# Mutational analysis of a minibinder against limonene-1,2-epoxide hydrolase

The target was limonene-1,2-epoxide hydrolase.

Target sequence: MNSPANGTKATVERYLRAIADRDAPTVLELLADDVEFRIAGDHPVSGTWKGRDAVVGGFLLPLGELFDPDAGYTIEVRSMIADGEQVAVECLSRSVTKDKVPYENAIVSVYTVADGRITRMHEYFDTAYFTKTLAAR

Starting binder sequence: MFGLFFDLSFDEIIRYLMNVQNERHFEFRARVYIRRLNDDEIKEIIEELASKGMFTQLELFLKILDDDDDYKEVLEEYYRRKR

Backbone model:
Amino acid sequence: MNSPANGTKATVERYLRAIADRDAPTVLELLADDVEFRIAGDHPVSGTWKGRDAVVGGFLLPLGELFDPDAGYTIEVRSMIADGEQVAVECLSRSVTKDKVPYENAIVSVYTVADGRITRMHEYFDTAYFTKTLAAR
Amino acid sequence: MFGLFFDLSFDEIIRYLMNVQNERHFEFRARVYIRRLNDDEIKEIIEELASKGMFTQLELFLKILDDDDDYKEVLEEYYRRKR
């Protein structure tokens, strides 16, 4: 019998795969209507994005416009630590900017999952690197 | 952090722009999305912001357009009509 932590990990793994595979329908399916996405720091995208439309149309899609679609994303999961309905994911995100600059950022994200959907994502990354690479534009 | 690659319609873009939760986030997505829009679509966004009374966002949007010479003609037409 699978534990709740195994189902929580599977949901987050499916979400990350959908991002890397450009599977927008699956990304939309896996986000709760009232999802909350929080980005730590003090930079143009820090703070809280509330609701699926804000997360997808306000953040995920505009961020994707900063990168070369031919390069796509490589998401290297280094570890996943699950406890109950939460999963902490350590990963490395790689792509290429539209100006053809290699981009690589280390990320820790804490996901909360309920009923097979992500209800909360709290994200931490190298904000100095982000600011120099993407936000300074 | 990772984005999502997706082909958006203008109706989807305007809906996403109008879902405003703070000025920084509006500015971020406006600067990105205008690159996909023609002059008529940009004019429609200006009209929608004004009609909805979103004047803080309208002021930010106009400033974003003013930062880039590609949108000079749209701005000149807007200010000509506004006298």

All structures and binding outcomes were computed rather than measured.

## 1. p.Leu4Trp and p.Arg24Val

The binder carrying p.Leu4Trp and p.Arg24Val was predicted to underperform the parent sequence, initially the starting design. Binder Leu4 had packed against target Ala24, Val27, Leu60 and Leu61, while binder Arg24 had formed a salt bridge with target Asp42 and hydrogen bonds to His43 and Ser46. The mutant could not be placed reliably. Crowding by tryptophan or loss of arginine's polar bonds could have been responsible.

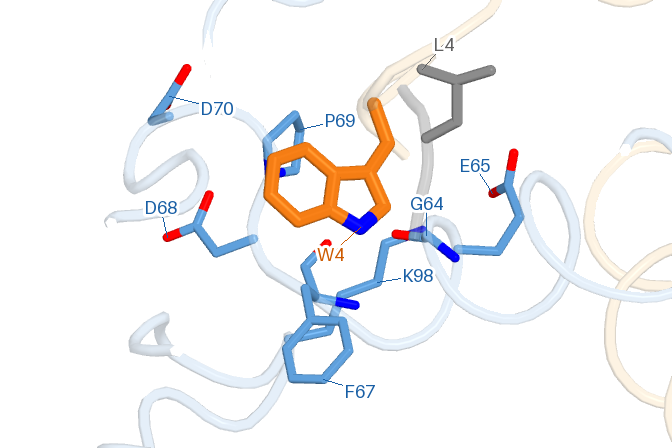
Mutation p.Leu4Trp, superposed on the parent pose near target Gly64, Phe67 and Pro69, with the old side chain gray, the new orange and target residues blue. Each close-up shows one of several predicted models, with close polar atoms joined by dashes; the text counts only contacts that most of the models share.

## 2. p.Phe5Gly and p.Arg36Lys

Together, p.Phe5Gly and p.Arg36Lys were expected to leave binding essentially unchanged. Glycine gave up the contacts of binder loop residue Phe5 with target Arg22, Phe67, Pro69 and their neighbors, suggesting that the ring was dispensable. In the binder's second helix, Lys36 preserved the positive charge and the salt bridge to target Glu65.

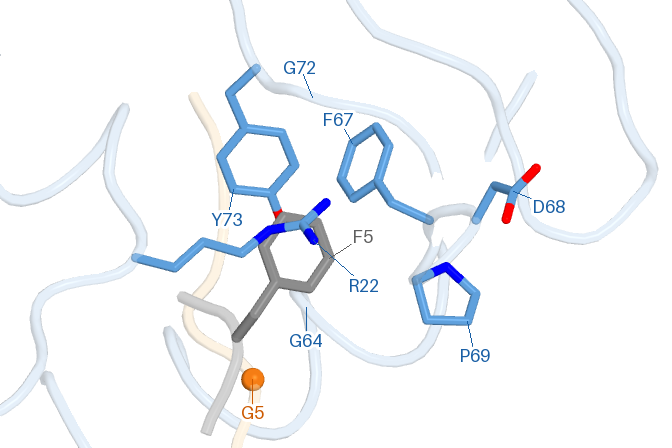
Mutation p.Phe5Gly beside target Arg22, Phe67, Pro69 and Tyr73.

## 3. p.Tyr33Ile

Against the target, p.Tyr33Ile made for a far worse predicted binder. Tyr33, in the binder's second helix, had rested on target Pro62 and hydrogen-bonded to the Gly57 backbone. No reliable pose emerged with isoleucine. Aromatic rings stack well on proline, and a shorter, branched side chain probably could not substitute.

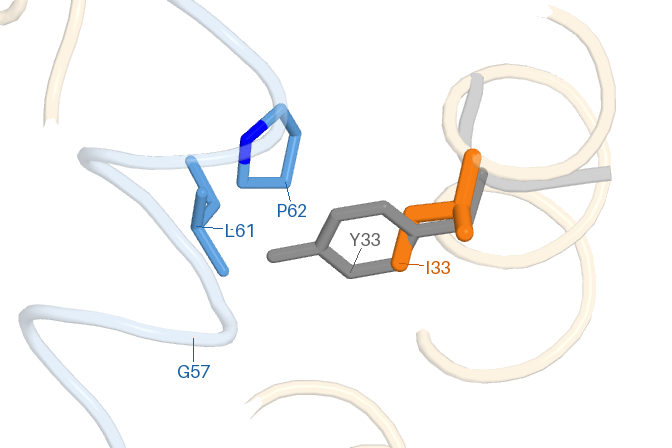
Mutation p.Tyr33Ile beside target Gly57, Leu61 and Pro62.

## 4. p.Phe6Arg

Given p.Phe6Arg, the mutant was expected to roughly equal the parent sequence in binding. Binder Phe6 had covered target Ala24 and Leu61, a nonpolar patch poorly suited to a charge, and arginine found no lasting partner. The pose shifted, and binder Met1 lost contact with target Phe59, Leu63 and Ser93. The contacts did not explain why these losses were tolerated.

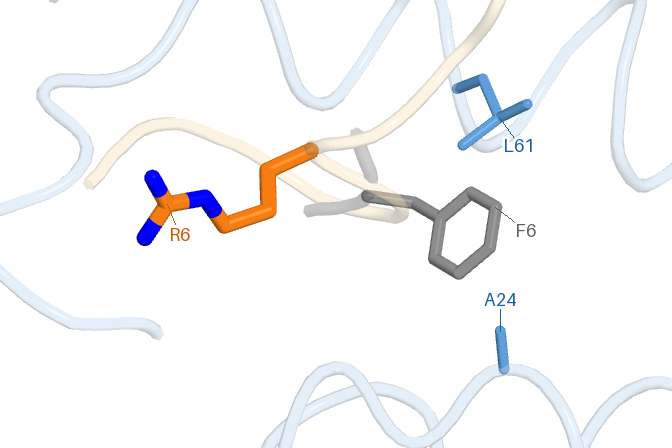
Mutation p.Phe6Arg beside target Ala24 and Leu61.

## 5. p.Phe5Arg, p.Tyr16Val and p.Tyr33Trp

Carrying p.Phe5Arg, p.Tyr16Val and p.Tyr33Trp, the binder was probably about as strong as the parent sequence. Binder Arg5 gained a salt bridge with target Glu65 but approached the like-charged Lys98. Val16, in the binder's first helix, kept target Gly57 while losing Asp53 and Leu61. Binder Trp33 lacked tyrosine's hydrogen bond but spread across target Leu61, Pro62 and Glu65. Gains and losses may have canceled.

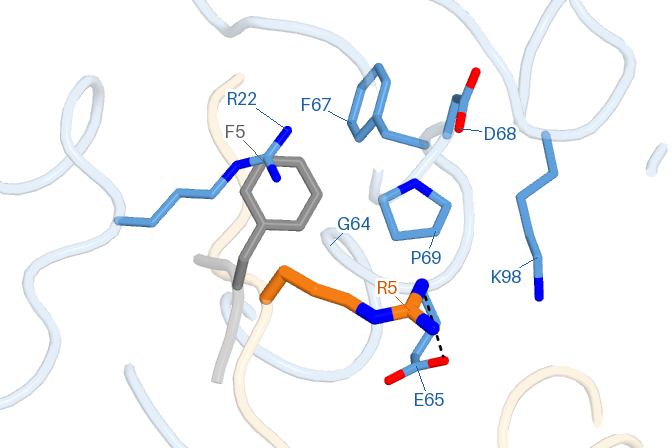
Mutation p.Phe5Arg beside target Arg22, Glu65, Pro69 and Lys98.

## 6. p.Phe28Leu

The binder carrying p.Phe28Leu was predicted to underperform the parent sequence. Phe28, in its second helix, had lain against target Val45, Pro62 and Leu63. The leucine mutant had no dependable pose, suggesting that this hydrophobic site needed the size or flat face of a ring.

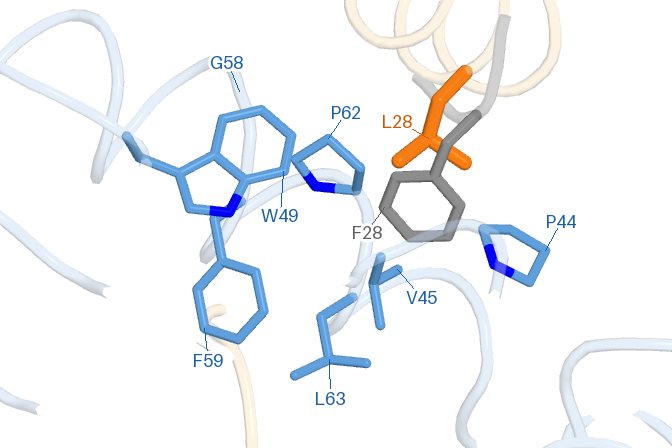
Mutation p.Phe28Leu among target Val45, Phe59, Pro62 and Leu63.

## 7. p.Phe5Met and p.His25Met

The combination of p.Phe5Met and p.His25Met was expected to weaken binding severely, and its pose was uncertain. Binder His25 had packed against target Val45 and Trp49 and hydrogen-bonded to the Ser46 backbone, a bond methionine could not reproduce. Because binder position 5 had tolerated glycine and arginine, the histidine's loss was the likelier cause, although it was not tested alone.

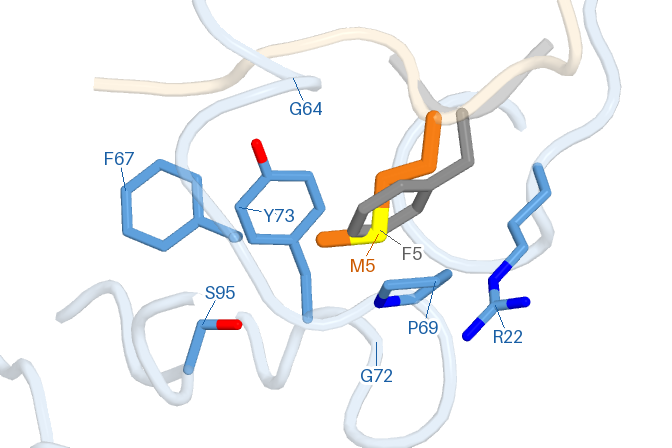
Mutation p.Phe5Met beside target Arg22, Phe67, Pro69 and Tyr73.

## 8. p.Phe5Tyr

Against the target, p.Phe5Tyr made for an essentially unchanged binder in the prediction. Of the target residues that binder Phe5 had touched, tyrosine retained only Pro69. Again, extensive packing here appeared unnecessary.

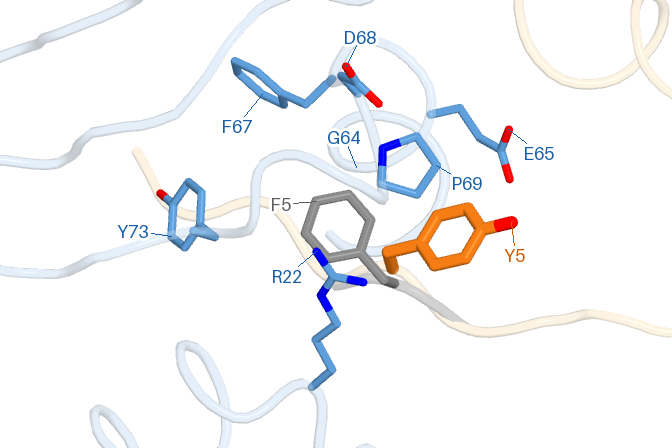
Mutation p.Phe5Tyr beside target Arg22, Phe67 and Pro69.

## 9. p.Phe2Val and p.Tyr33Phe

Given p.Phe2Val and p.Tyr33Phe, the mutant was expected to bind about as well as the parent sequence. Binder Phe2 had reached target Leu16, Ile19, Ile75 and Ile107; the smaller valine met Phe67, Tyr73 and Tyr103 instead. Binder Phe33 lost the hydrogen bond but stayed on target Pro62, suggesting that the ring mattered more than the hydroxyl.

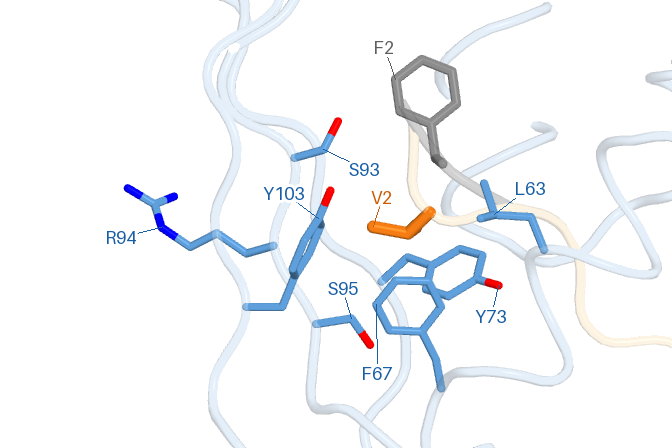
Mutation p.Phe2Val beside target Phe67, Tyr73 and Tyr103.

## 10. p.Phe6Met

Carrying p.Phe6Met, the binder was probably stronger than the parent sequence, which it replaced. Methionine touched target Ala24 and Leu61 just as phenylalanine had. Its flexible chain may have fitted this nonpolar patch more comfortably, but the contacts alone did not explain the gain.

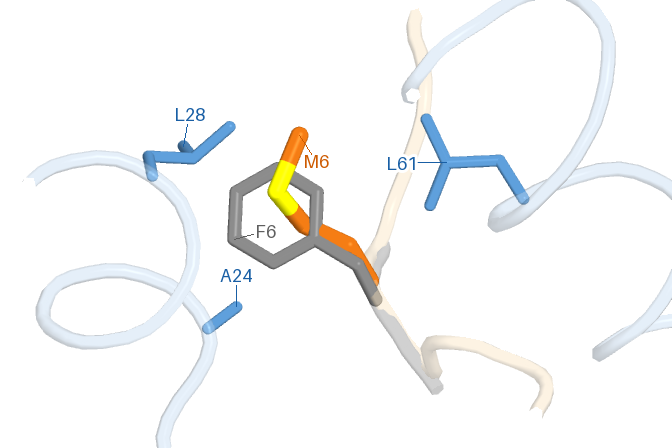
Mutation p.Phe6Met beside target Ala24, Leu28 and Leu61.

## 11. p.Val32Ile

The binder carrying p.Val32Ile was predicted to outperform the parent sequence, and the mutation was retained. From the binder's second helix, both residues contacted target Pro62, Glu65 and Leu66. Isoleucine's extra carbon plausibly filled the same space more completely.

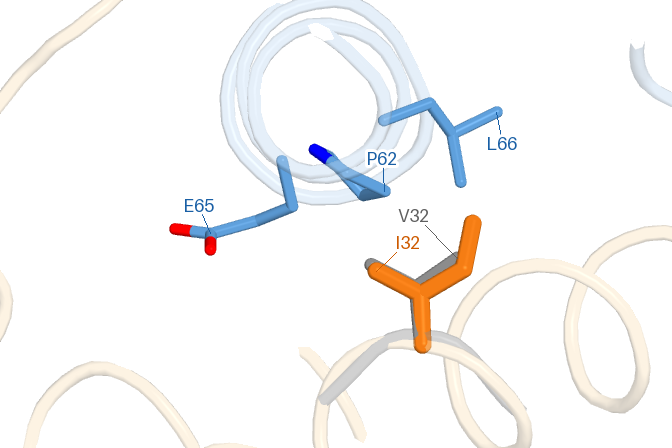
Mutation p.Val32Ile against target Pro62, Glu65 and Leu66.

## 12. p.Tyr16Val, p.Arg29Ser and p.Arg36Lys

Jointly, p.Tyr16Val, p.Arg29Ser and p.Arg36Lys were expected to improve binding, and all were carried forward. Binder Val16 touched only target Gly57, and binder Lys36 maintained the salt bridge to target Glu65. In the binder's second helix, Ser29 gave up arginine's contact with target Pro62 but hydrogen-bonded to the Gly58 backbone. Small residues may have suited this glycine-rich surface, although no mutation could be credited individually.

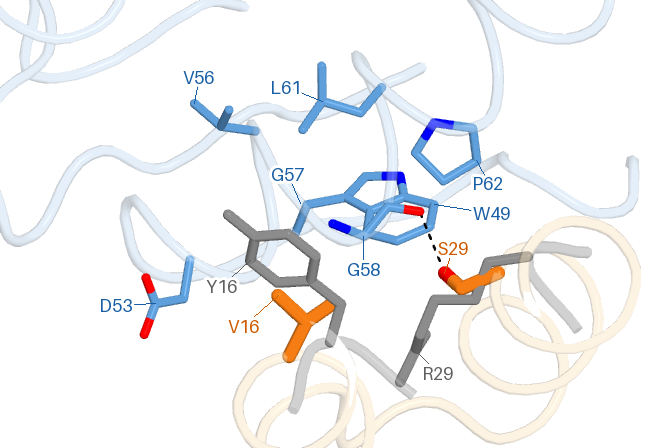
Mutations p.Tyr16Val and p.Arg29Ser beside target Asp53, Gly57, Gly58 and Pro62.

## 13. p.Tyr33Ala

Against the target, p.Tyr33Ala made for a worse predicted binder. Alanine lost tyrosine's packing on target Gly57 and Pro62, along with its hydrogen bond, and made no persistent contact. As with isoleucine, the missing ring was the likely cause.

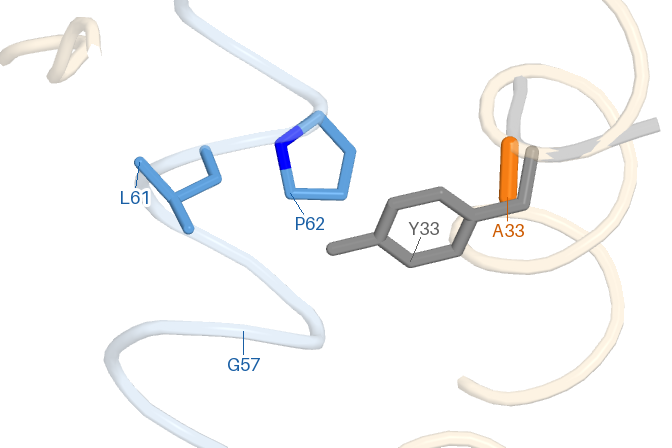
Mutation p.Tyr33Ala beside target Gly57, Leu61 and Pro62.

## 14. p.Ser29Phe and p.Ile32Asp

Given p.Ser29Phe and p.Ile32Asp, the mutant was expected to fall short of the parent sequence in binding. Binder Phe29 exchanged serine's hydrogen bond to target Gly58 for packing on Pro62, Leu63 and Leu66. Binder Asp32 left target Pro62 and Glu65, kept Leu66 and paired with Arg137. Several contacts of the binder's N-terminal loop also disappeared. Added bulk, or a charge on a largely nonpolar patch, may have displaced the binder.

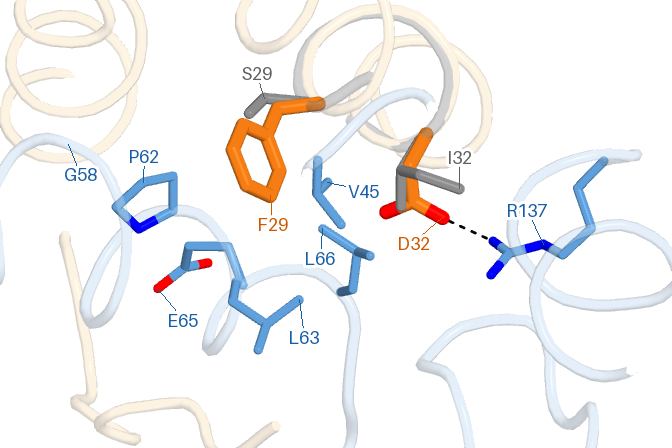
Mutations p.Ser29Phe and p.Ile32Asp near target Gly58, Pro62, Leu66 and Arg137, with the parent binder superposed on the new pose.

## 15. p.Gly3Met and p.Phe5Val

Carrying p.Gly3Met and p.Phe5Val, the binder was probably no different in strength from the parent sequence. Binder Met3 replaced glycine's backbone hydrogen bond to target Tyr73 with packing on Gly64, Phe67 and Tyr73, while binder Val5 only grazed target Arg22 and Leu61. Methionine may have covered some of the surface that phenylalanine vacated.

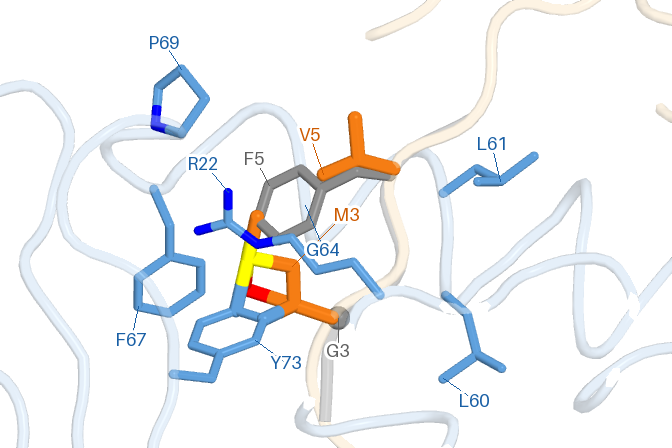
Mutations p.Gly3Met and p.Phe5Val beside target Arg22, Gly64, Phe67 and Tyr73.

## 16. p.Val20Leu and p.Tyr33Trp

The binder carrying p.Val20Leu and p.Tyr33Trp was predicted to outperform the parent sequence and became the new parent. In the loop after the binder's first helix, the longer Leu20 reached target Trp49 as well as Ala54. Binder Trp33 kept the contact with target Pro62 and the hydrogen bond to Gly57, and extended onto Leu61. Either could have helped, although tryptophan had brought no net gain among the mutations of mutant 5.

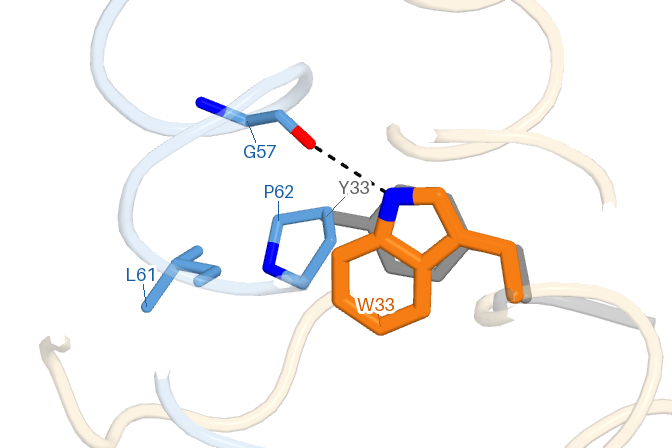
Mutation p.Tyr33Trp against target Gly57, Leu61 and Pro62.

## 17. p.Phe5Arg

The mutation p.Phe5Arg was expected to leave binding much as it was, and was not retained. Arginine kept target Pro69 and formed a salt bridge with Glu65, but lost Arg22, Gly64 and Tyr73. The new charge pair apparently offered no net advantage.

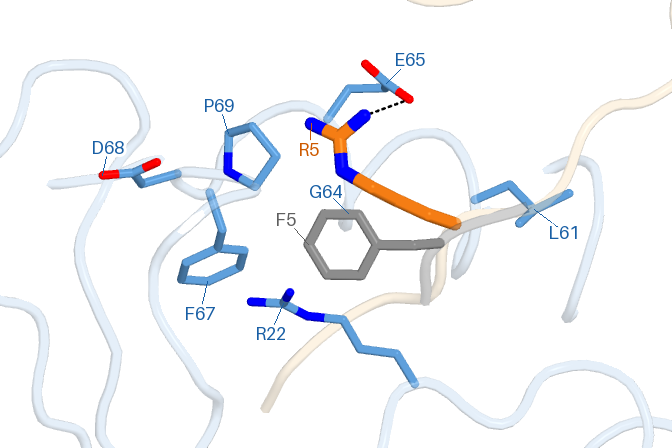
Mutation p.Phe5Arg beside target Arg22, Glu65 and Pro69.

## Final design and interface preferences

Mutant 16 was the best design overall, with a confidently modelled interface and far better predicted binding than the start. It combined p.Phe6Met, p.Tyr16Val, p.Val20Leu, p.Arg29Ser, p.Val32Ile, p.Tyr33Trp and p.Arg36Lys.

Final binder sequence: MFGLFMDLSFDEIIRVLMNLQNERHFEFSARIWIRKLNDDEIKEIIEELASKGMFTQLELFLKILDDDDDYKEVLEEYYRRKR

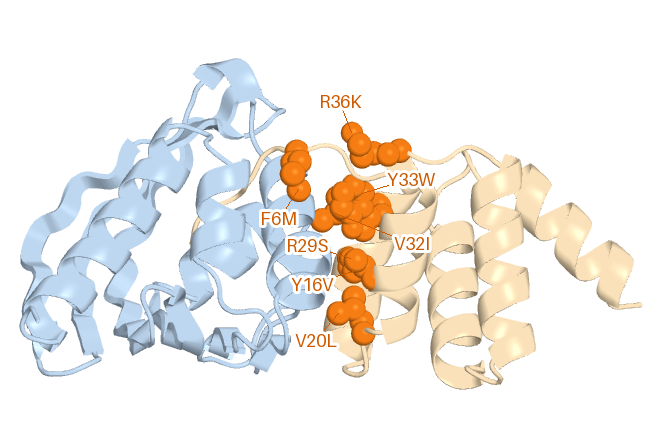
The final complex, with the target pale blue, the binder pale orange and side chains differing from the start as orange spheres.

The predictions favored close packing around target Pro62 by the binder's second helix: phenylalanine at position 28, isoleucine at 32 and an aromatic ring at 33. Methionine was favored at binder position 6, against target Ala24 and Leu61. The binder's small Val16 and Ser29, facing target Gly57 and Gly58, and its hydrophobic Leu20, beside target Trp49, were supported only in combination. Either lysine or arginine at binder position 36 paired with target Glu65, whereas position 5 accepted widely varied side chains.

The predictions argued against leucine at binder position 28, isoleucine or alanine at 33, and phenylalanine at 29 together with aspartate at 32. They also favored, less directly, preserving the binder's Leu4 on its nonpolar patch and the polar bonds of its Arg24 and His25 to the target loop from Asp42 to Ser46, since both double mutants that disturbed these residues lost a reliable pose.